# Substitutions in a minibinder against mouse caspase-9

The binder covers a surface of mouse caspase-9 made of exposed β-strand edges, the side of a neighbouring helix and the nonpolar side chains between them, with charged residues around the rim. The binder is a 65-residue miniprotein. Its first and fourth strands pair with the target's strands, and its first helix lies along the target helix.

Target sequence: DAVSSLPTPSDILVSYSTFPGFVSWRDKKSGSWYIETLDGILEQWARSEDLQSLLLRVANAVSAKGTYKQIPGCFNFLRKKLFFKTS

Starting binder sequence: QPPERPVVLIVEPEGDSVYVRLEVSEDDLPFSDSLMRRFASYGARERAVLGDRFSIRVPVERERQ

All structures here are predicted, and every binding outcome is computed from their interfaces rather than measured. Each trial makes one or more substitutions in the template, meaning the best design so far, and is compared with it. Target residues are identified as such, and all other positions belong to the binder.

## Trial 1: Y42F

Y42F leaves predicted binding about the same. In the first helix, Y42 rests against target F84 and T86. Phenylalanine, which lacks the hydroxyl, keeps these neighbours and also reaches target L42 and A46. The ring appears to be enough for this largely nonpolar patch, though its added contacts bring no clear benefit. The starting design remains the template.

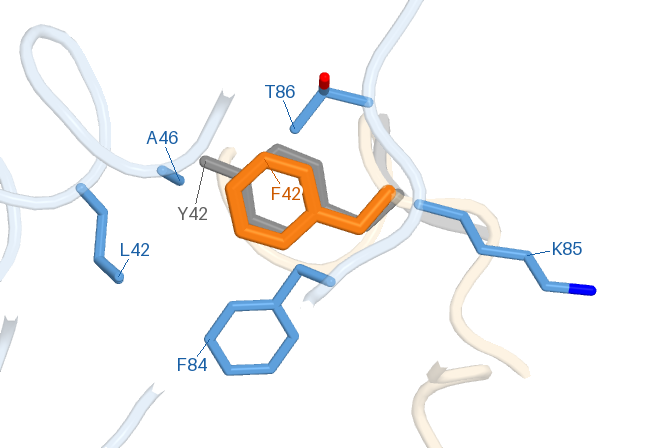
Y42F beside target L42, A46, F84, K85 and T86, with the old side chain in gray, the new one in orange and target residues in blue. The close-ups each come from a single predicted structure, whose polar contacts are dashed; the discussion ignores those that don't recur across predictions.

## Trial 2: V18A

V18A gives a slight predicted gain. V18, in the second strand, only grazes target L82 and F84, and the smaller alanine retains just a faint contact with target L82. Nearby, binder P13 now meets that same leucine. Trimming the side chain may let its neighbours settle differently, but the direct contacts do not explain the result. V18A is carried forward.

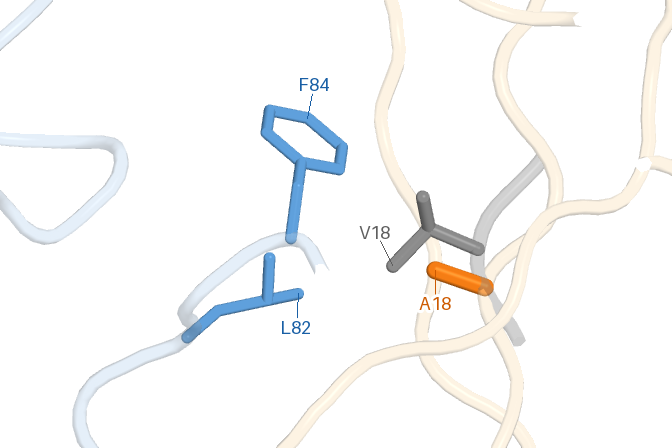
V18A with target L82 and F84.

## Trial 3: Y42F

Y42F, now tried alongside A18, makes no appreciable difference to predicted affinity. The ring again stays against target F84 and T86 and picks up target A46. Agreement between the two backgrounds suggests that the tyrosine hydroxyl contributes little here. The template keeps Y42.

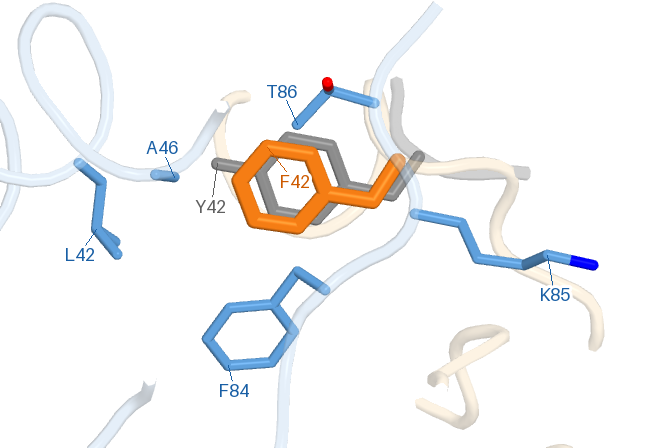
Y42F among target L42, A46, F84, K85 and T86.

## Trial 4: I10F/E61W

The predicted effect of I10F/E61W is neutral. In the first strand, I10 lies against target I12 and V14, whereas the bulkier phenylalanine only brushes target L13 and Y16. In the fourth strand, W61 preserves the glutamate's backbone hydrogen bond with target F83 and its contact with target K85. Strand pairing uses main-chain atoms, which may explain the tolerance, although neither substitution is tested alone. Neither is kept.

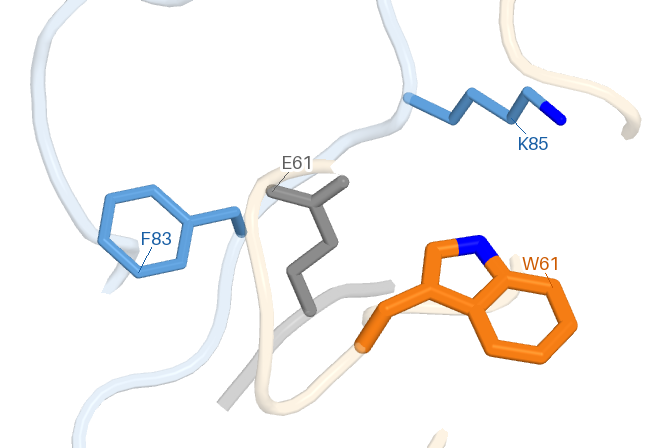
E61W next to target F83 and K85.

## Trial 5: E4N

With E4N, predicted affinity holds about level. E4, in the N-terminal loop, touches target R26, while the shorter, uncharged asparagine finds no consistent partner. The binder shifts on the target: P3 and P6 now engage target R26, and V7 loses its hydrogen bonds to target S17. The loop may simply be exchanging one set of contacts for a comparable one. The template is unchanged.

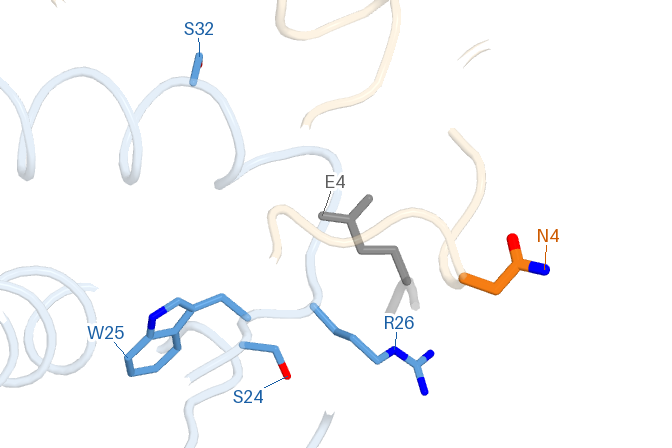
E4N near target S24, W25, R26 and S32.

## Trial 6: F39V

F39V produces neither a predicted gain nor a predicted loss. F39 extends from the first helix to target L42 and F84, and valine is only long enough to skim target L42. Removing an aromatic ring from a hydrophobic patch often carries a cost, and the local contacts do not show why none appears here. F39 stays in the template.

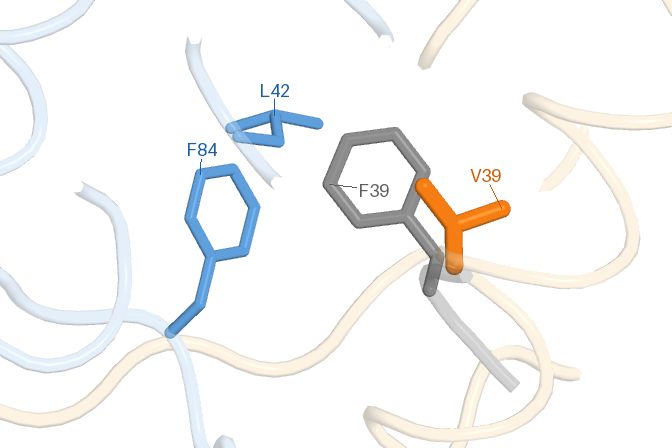
F39V facing target L42 and F84.

## Trial 7: V7H

Predicted binding is essentially unchanged by V7H. Just before the first strand, V7 hydrogen-bonds through its backbone to target S17 and leans on target Y34 and I35. Histidine preserves these interactions and adds a hydrogen bond to target S32. Binder D28 meanwhile loses its bond to the backbone of that serine, so the two changes may cancel. The substitution is not adopted.

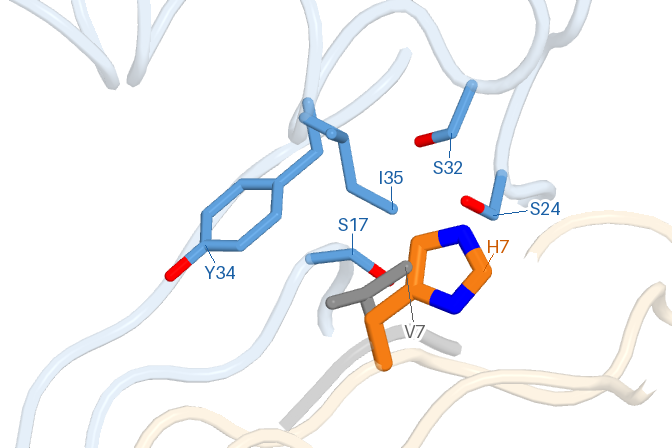
V7H with target S17, S24, S32, Y34 and I35.

## Trial 8: P13H

P13H has no clear predicted effect. At the end of the first strand, P13 sits against target D11, L78 and L82. Histidine leaves the leucines and hydrogen-bonds to the backbone of target S10 and D11. Polar contacts plausibly make up for the nonpolar ones given up. The template retains proline.

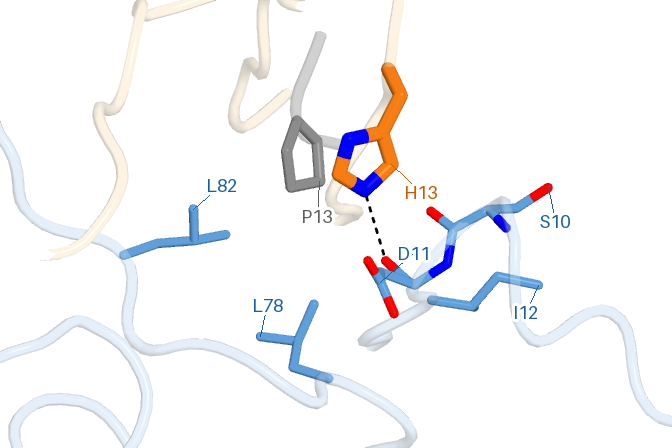
P13H beside target S10, D11, I12, L78 and L82.

## Trial 9: V7T/D28A

Predicted binding is stronger with V7T/D28A. Threonine has nearly the shape of valine, and it maintains the backbone bonds to target S17 and the contacts with target Y34 and I35. The change in the first helix is greater. D28 forms a salt bridge with target R26, bonds to the backbone of target S32 and touches target I35, whereas A28 simply rests on target G31.

Around it, binder D27 comes against target K28 and K29, and binder L22 reaches target I35. A small, helix-favoring alanine may help the helix seat against this target loop, but the credit cannot be divided between the substitutions. Both join the template.

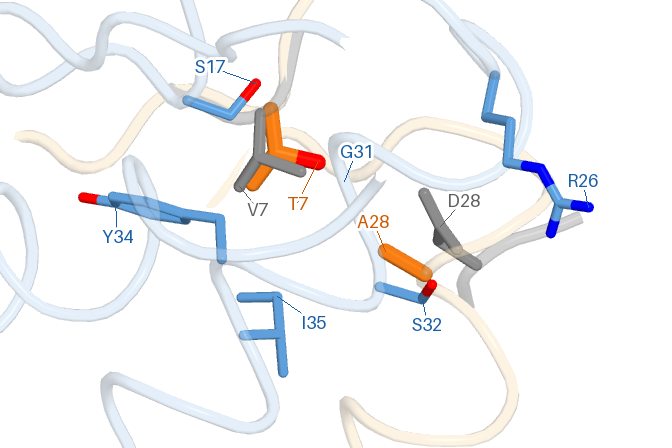
V7T/D28A with target S17, R26, G31, S32, Y34 and I35.

## Trial 10: Q65W

With Q65W, predicted affinity rises. The C-terminal glutamine has no lasting contact with the target. Tryptophan lies against target Q52, N76, K80 and K81 and hydrogen-bonds to the backbone of target L78. An indole offers a broad face for amide groups and the aliphatic stems of lysines, as well as an NH donor. With no contacts changing elsewhere, this new anchor is the likely cause. W65 is carried forward.

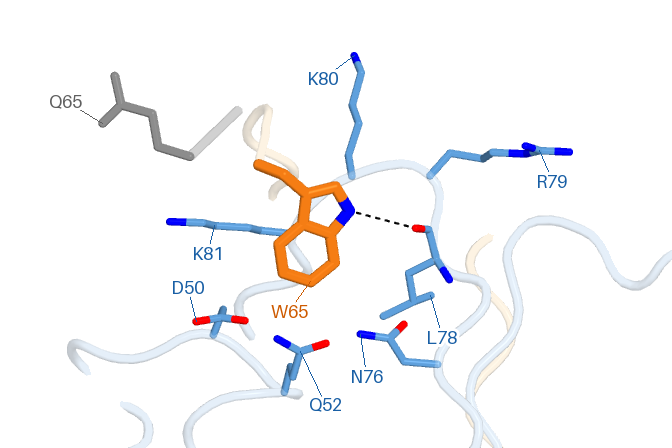
Q65W among target D50, Q52, N76, L78, R79, K80 and K81.

## Trial 11: E4Y/F39M

E4Y/F39M roughly matches the template in predicted binding. E4 has no settled partner in this template, while tyrosine hydrogen-bonds to target S30 and the backbone of target G31. M39 keeps the contact with target F84 but gives up target L42. The effects could offset each other, or both could be small, as the earlier trials at these positions suggest. Neither substitution is retained.

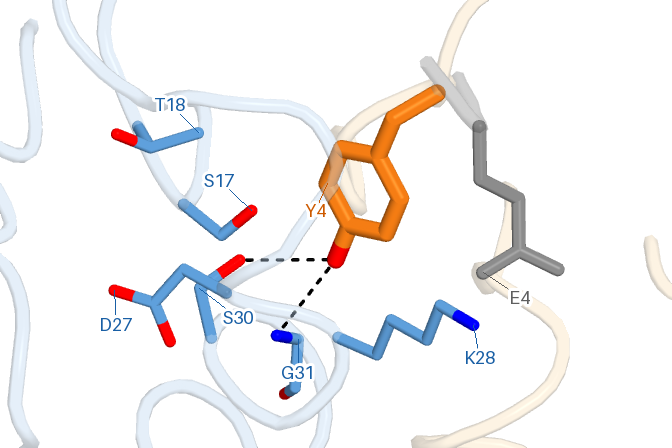
E4Y near target S17, T18, D27, K28, S30 and G31.

## Trial 12: P13L

P13L brings a predicted loss. Unlike proline, leucine has a backbone NH, and it forms a main-chain hydrogen bond with target D11, but the contacts with target L78 and L82 disappear. Farther away, binder P59 loses its backbone bond to target K85.

Histidine leaves the same leucines without penalty in trial 8, on an earlier template, so their loss alone is an unlikely explanation. Leucine may supply neither proline's rigidity nor enough of histidine's polar compensation. P13 stays.

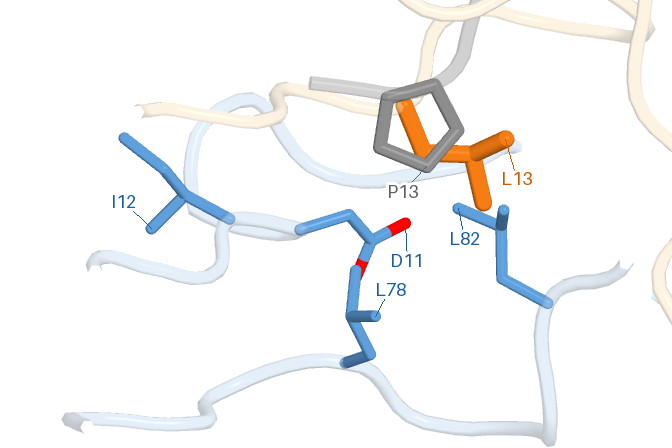
P13L with target D11, I12, L78 and L82.

## Trial 13: W65E

Predicted affinity falls with W65E. Glutamate touches only target K80, giving up target Q52, N76 and K81 and the hydrogen bond to target L78. A negative charge might seem suited to this lysine-bearing stretch. Together with trial 10, however, the result suggests that the site rewards a large ring over a flexible polar chain, charged or not. The template keeps W65.

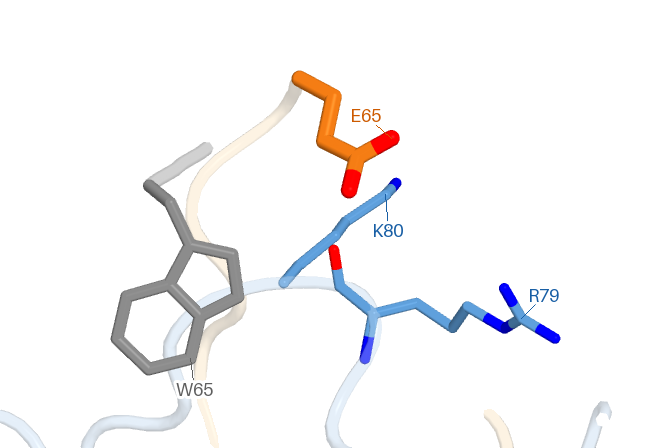
W65E beside target R79 and K80, with the old binder superimposed on the new pose.

## Trial 14: S34A

After S34A, predicted binding is much as before. S34, in the first helix, hydrogen-bonds to target D39, and alanine makes only a glancing contact there. The bond may be worth little because water can replace it and binder R38 also pairs with that aspartate. The template stays as it is.

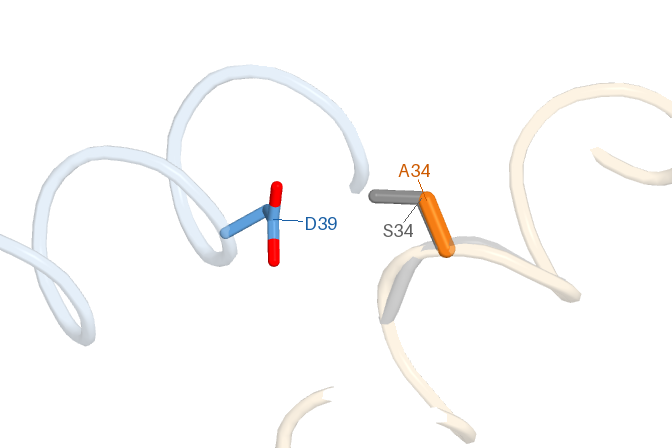
S34A opposite target D39.

## Trial 15: T7L/E63G

The predicted effect of T7L/E63G is negative. L7 preserves the backbone bonds to target S17 and still meets target Y34 and I35, although binder D27 loses touch with target K28 and K29. In the fourth strand, G63 keeps the main-chain bond to target K81 but has no side chain to lay against target F83. Glycine could loosen the strand, or leucine could disturb the neighbouring loop contacts, and this trial cannot separate the two. Both are dropped.

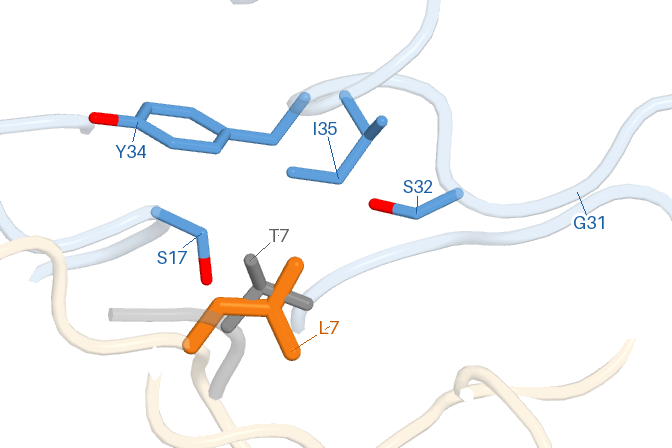
T7L with target S17, G31, S32, Y34 and I35.

## Trial 16: R62V

R62V makes predicted binding far weaker. From the fourth strand, R62 forms a salt bridge with target D11, hydrogen-bonds to the backbone of target K80 and K81, and lies along target K80 and L82. Valine retains that last packing but none of the polar bonds. Because valine is generally well suited to strands, the likely cause is the missing guanidinium group, which links separate segments of the target. R62 remains in the template.

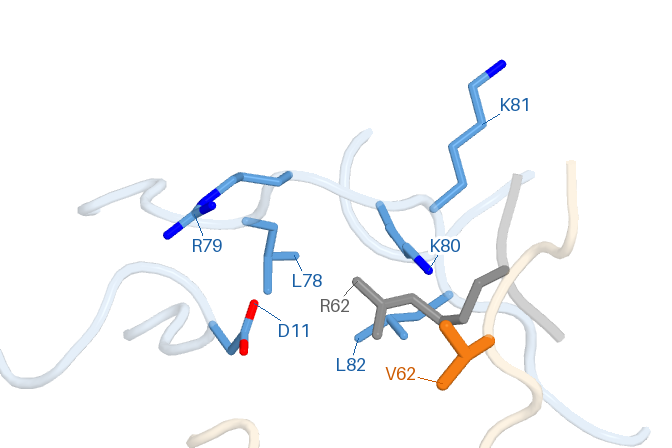
R62V among target D11, L78, R79, K80, K81 and L82.

## Trial 17: T7I/E63F

T7I/E63F gives a large predicted loss. I7 maintains threonine's interactions with target S17, Y34 and I35. F63 makes no stable contact, losing both the backbone bond to target K81 and the packing against target F83. Binder I10 also comes away from target I12 and V14. Fraying at the end of the fourth strand could explain why this pair fares worse than T7L/E63G, where the backbone bond survives, but a contribution from I7 cannot be excluded. Neither substitution is kept.

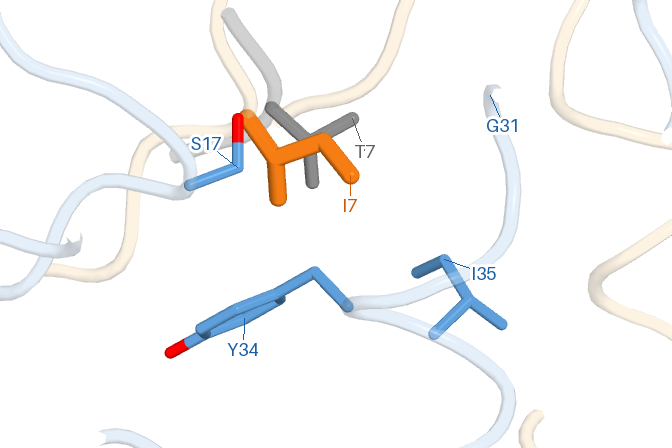
T7I beside target S17, G31, Y34 and I35.

## The resulting design

The best design overall is the template established in trial 10, V7T/V18A/D28A/Q65W. Its predicted binding is far stronger than that of the starting design, and its interface is modelled with confidence.

Final binder sequence: QPPERPTVLIVEPEGDSAYVRLEVSEDALPFSDSLMRRFASYGARERAVLGDRFSIRVPVERERW

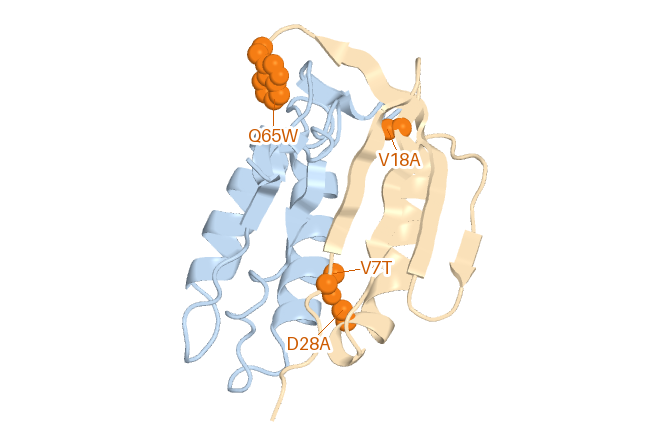
The whole final complex, with the target in pale blue, the binder in pale orange and the side chains that differ from the start as orange spheres.

## What the predictions favor on this target

The favored binder pairs with both target strand edges. Binder positions 7, 9 and 11 bond through the main chain to target S17, S15 and L13, and positions 59, 61 and 63 do so with target K85, F83 and K81. The binder helix sets F31 and L35 against the target helix and pairs R38 with target D39, though no trial tests those three side chains.

The clearest side-chain preferences lie near the C-terminus. The predictions favor arginine at 62, long enough to reach target D11 while bonding to the nearby backbone, and tryptophan at 65, covering the patch around target Q52, N76, K80 and K81. They also favor threonine at 7 together with alanine at 28 and, slightly, alanine at 18. Positions 4, 34 and 39 tolerate the replacements tried, and either tyrosine or phenylalanine serves at 42.

The predictions argue against a short nonpolar residue at 62, glutamate at 65, leucine at 13, and replacing E63 with glycine or phenylalanine while placing a larger aliphatic residue at 7. An added hydrogen bond does not reliably raise predicted affinity, so each new contact should be weighed against those it displaces.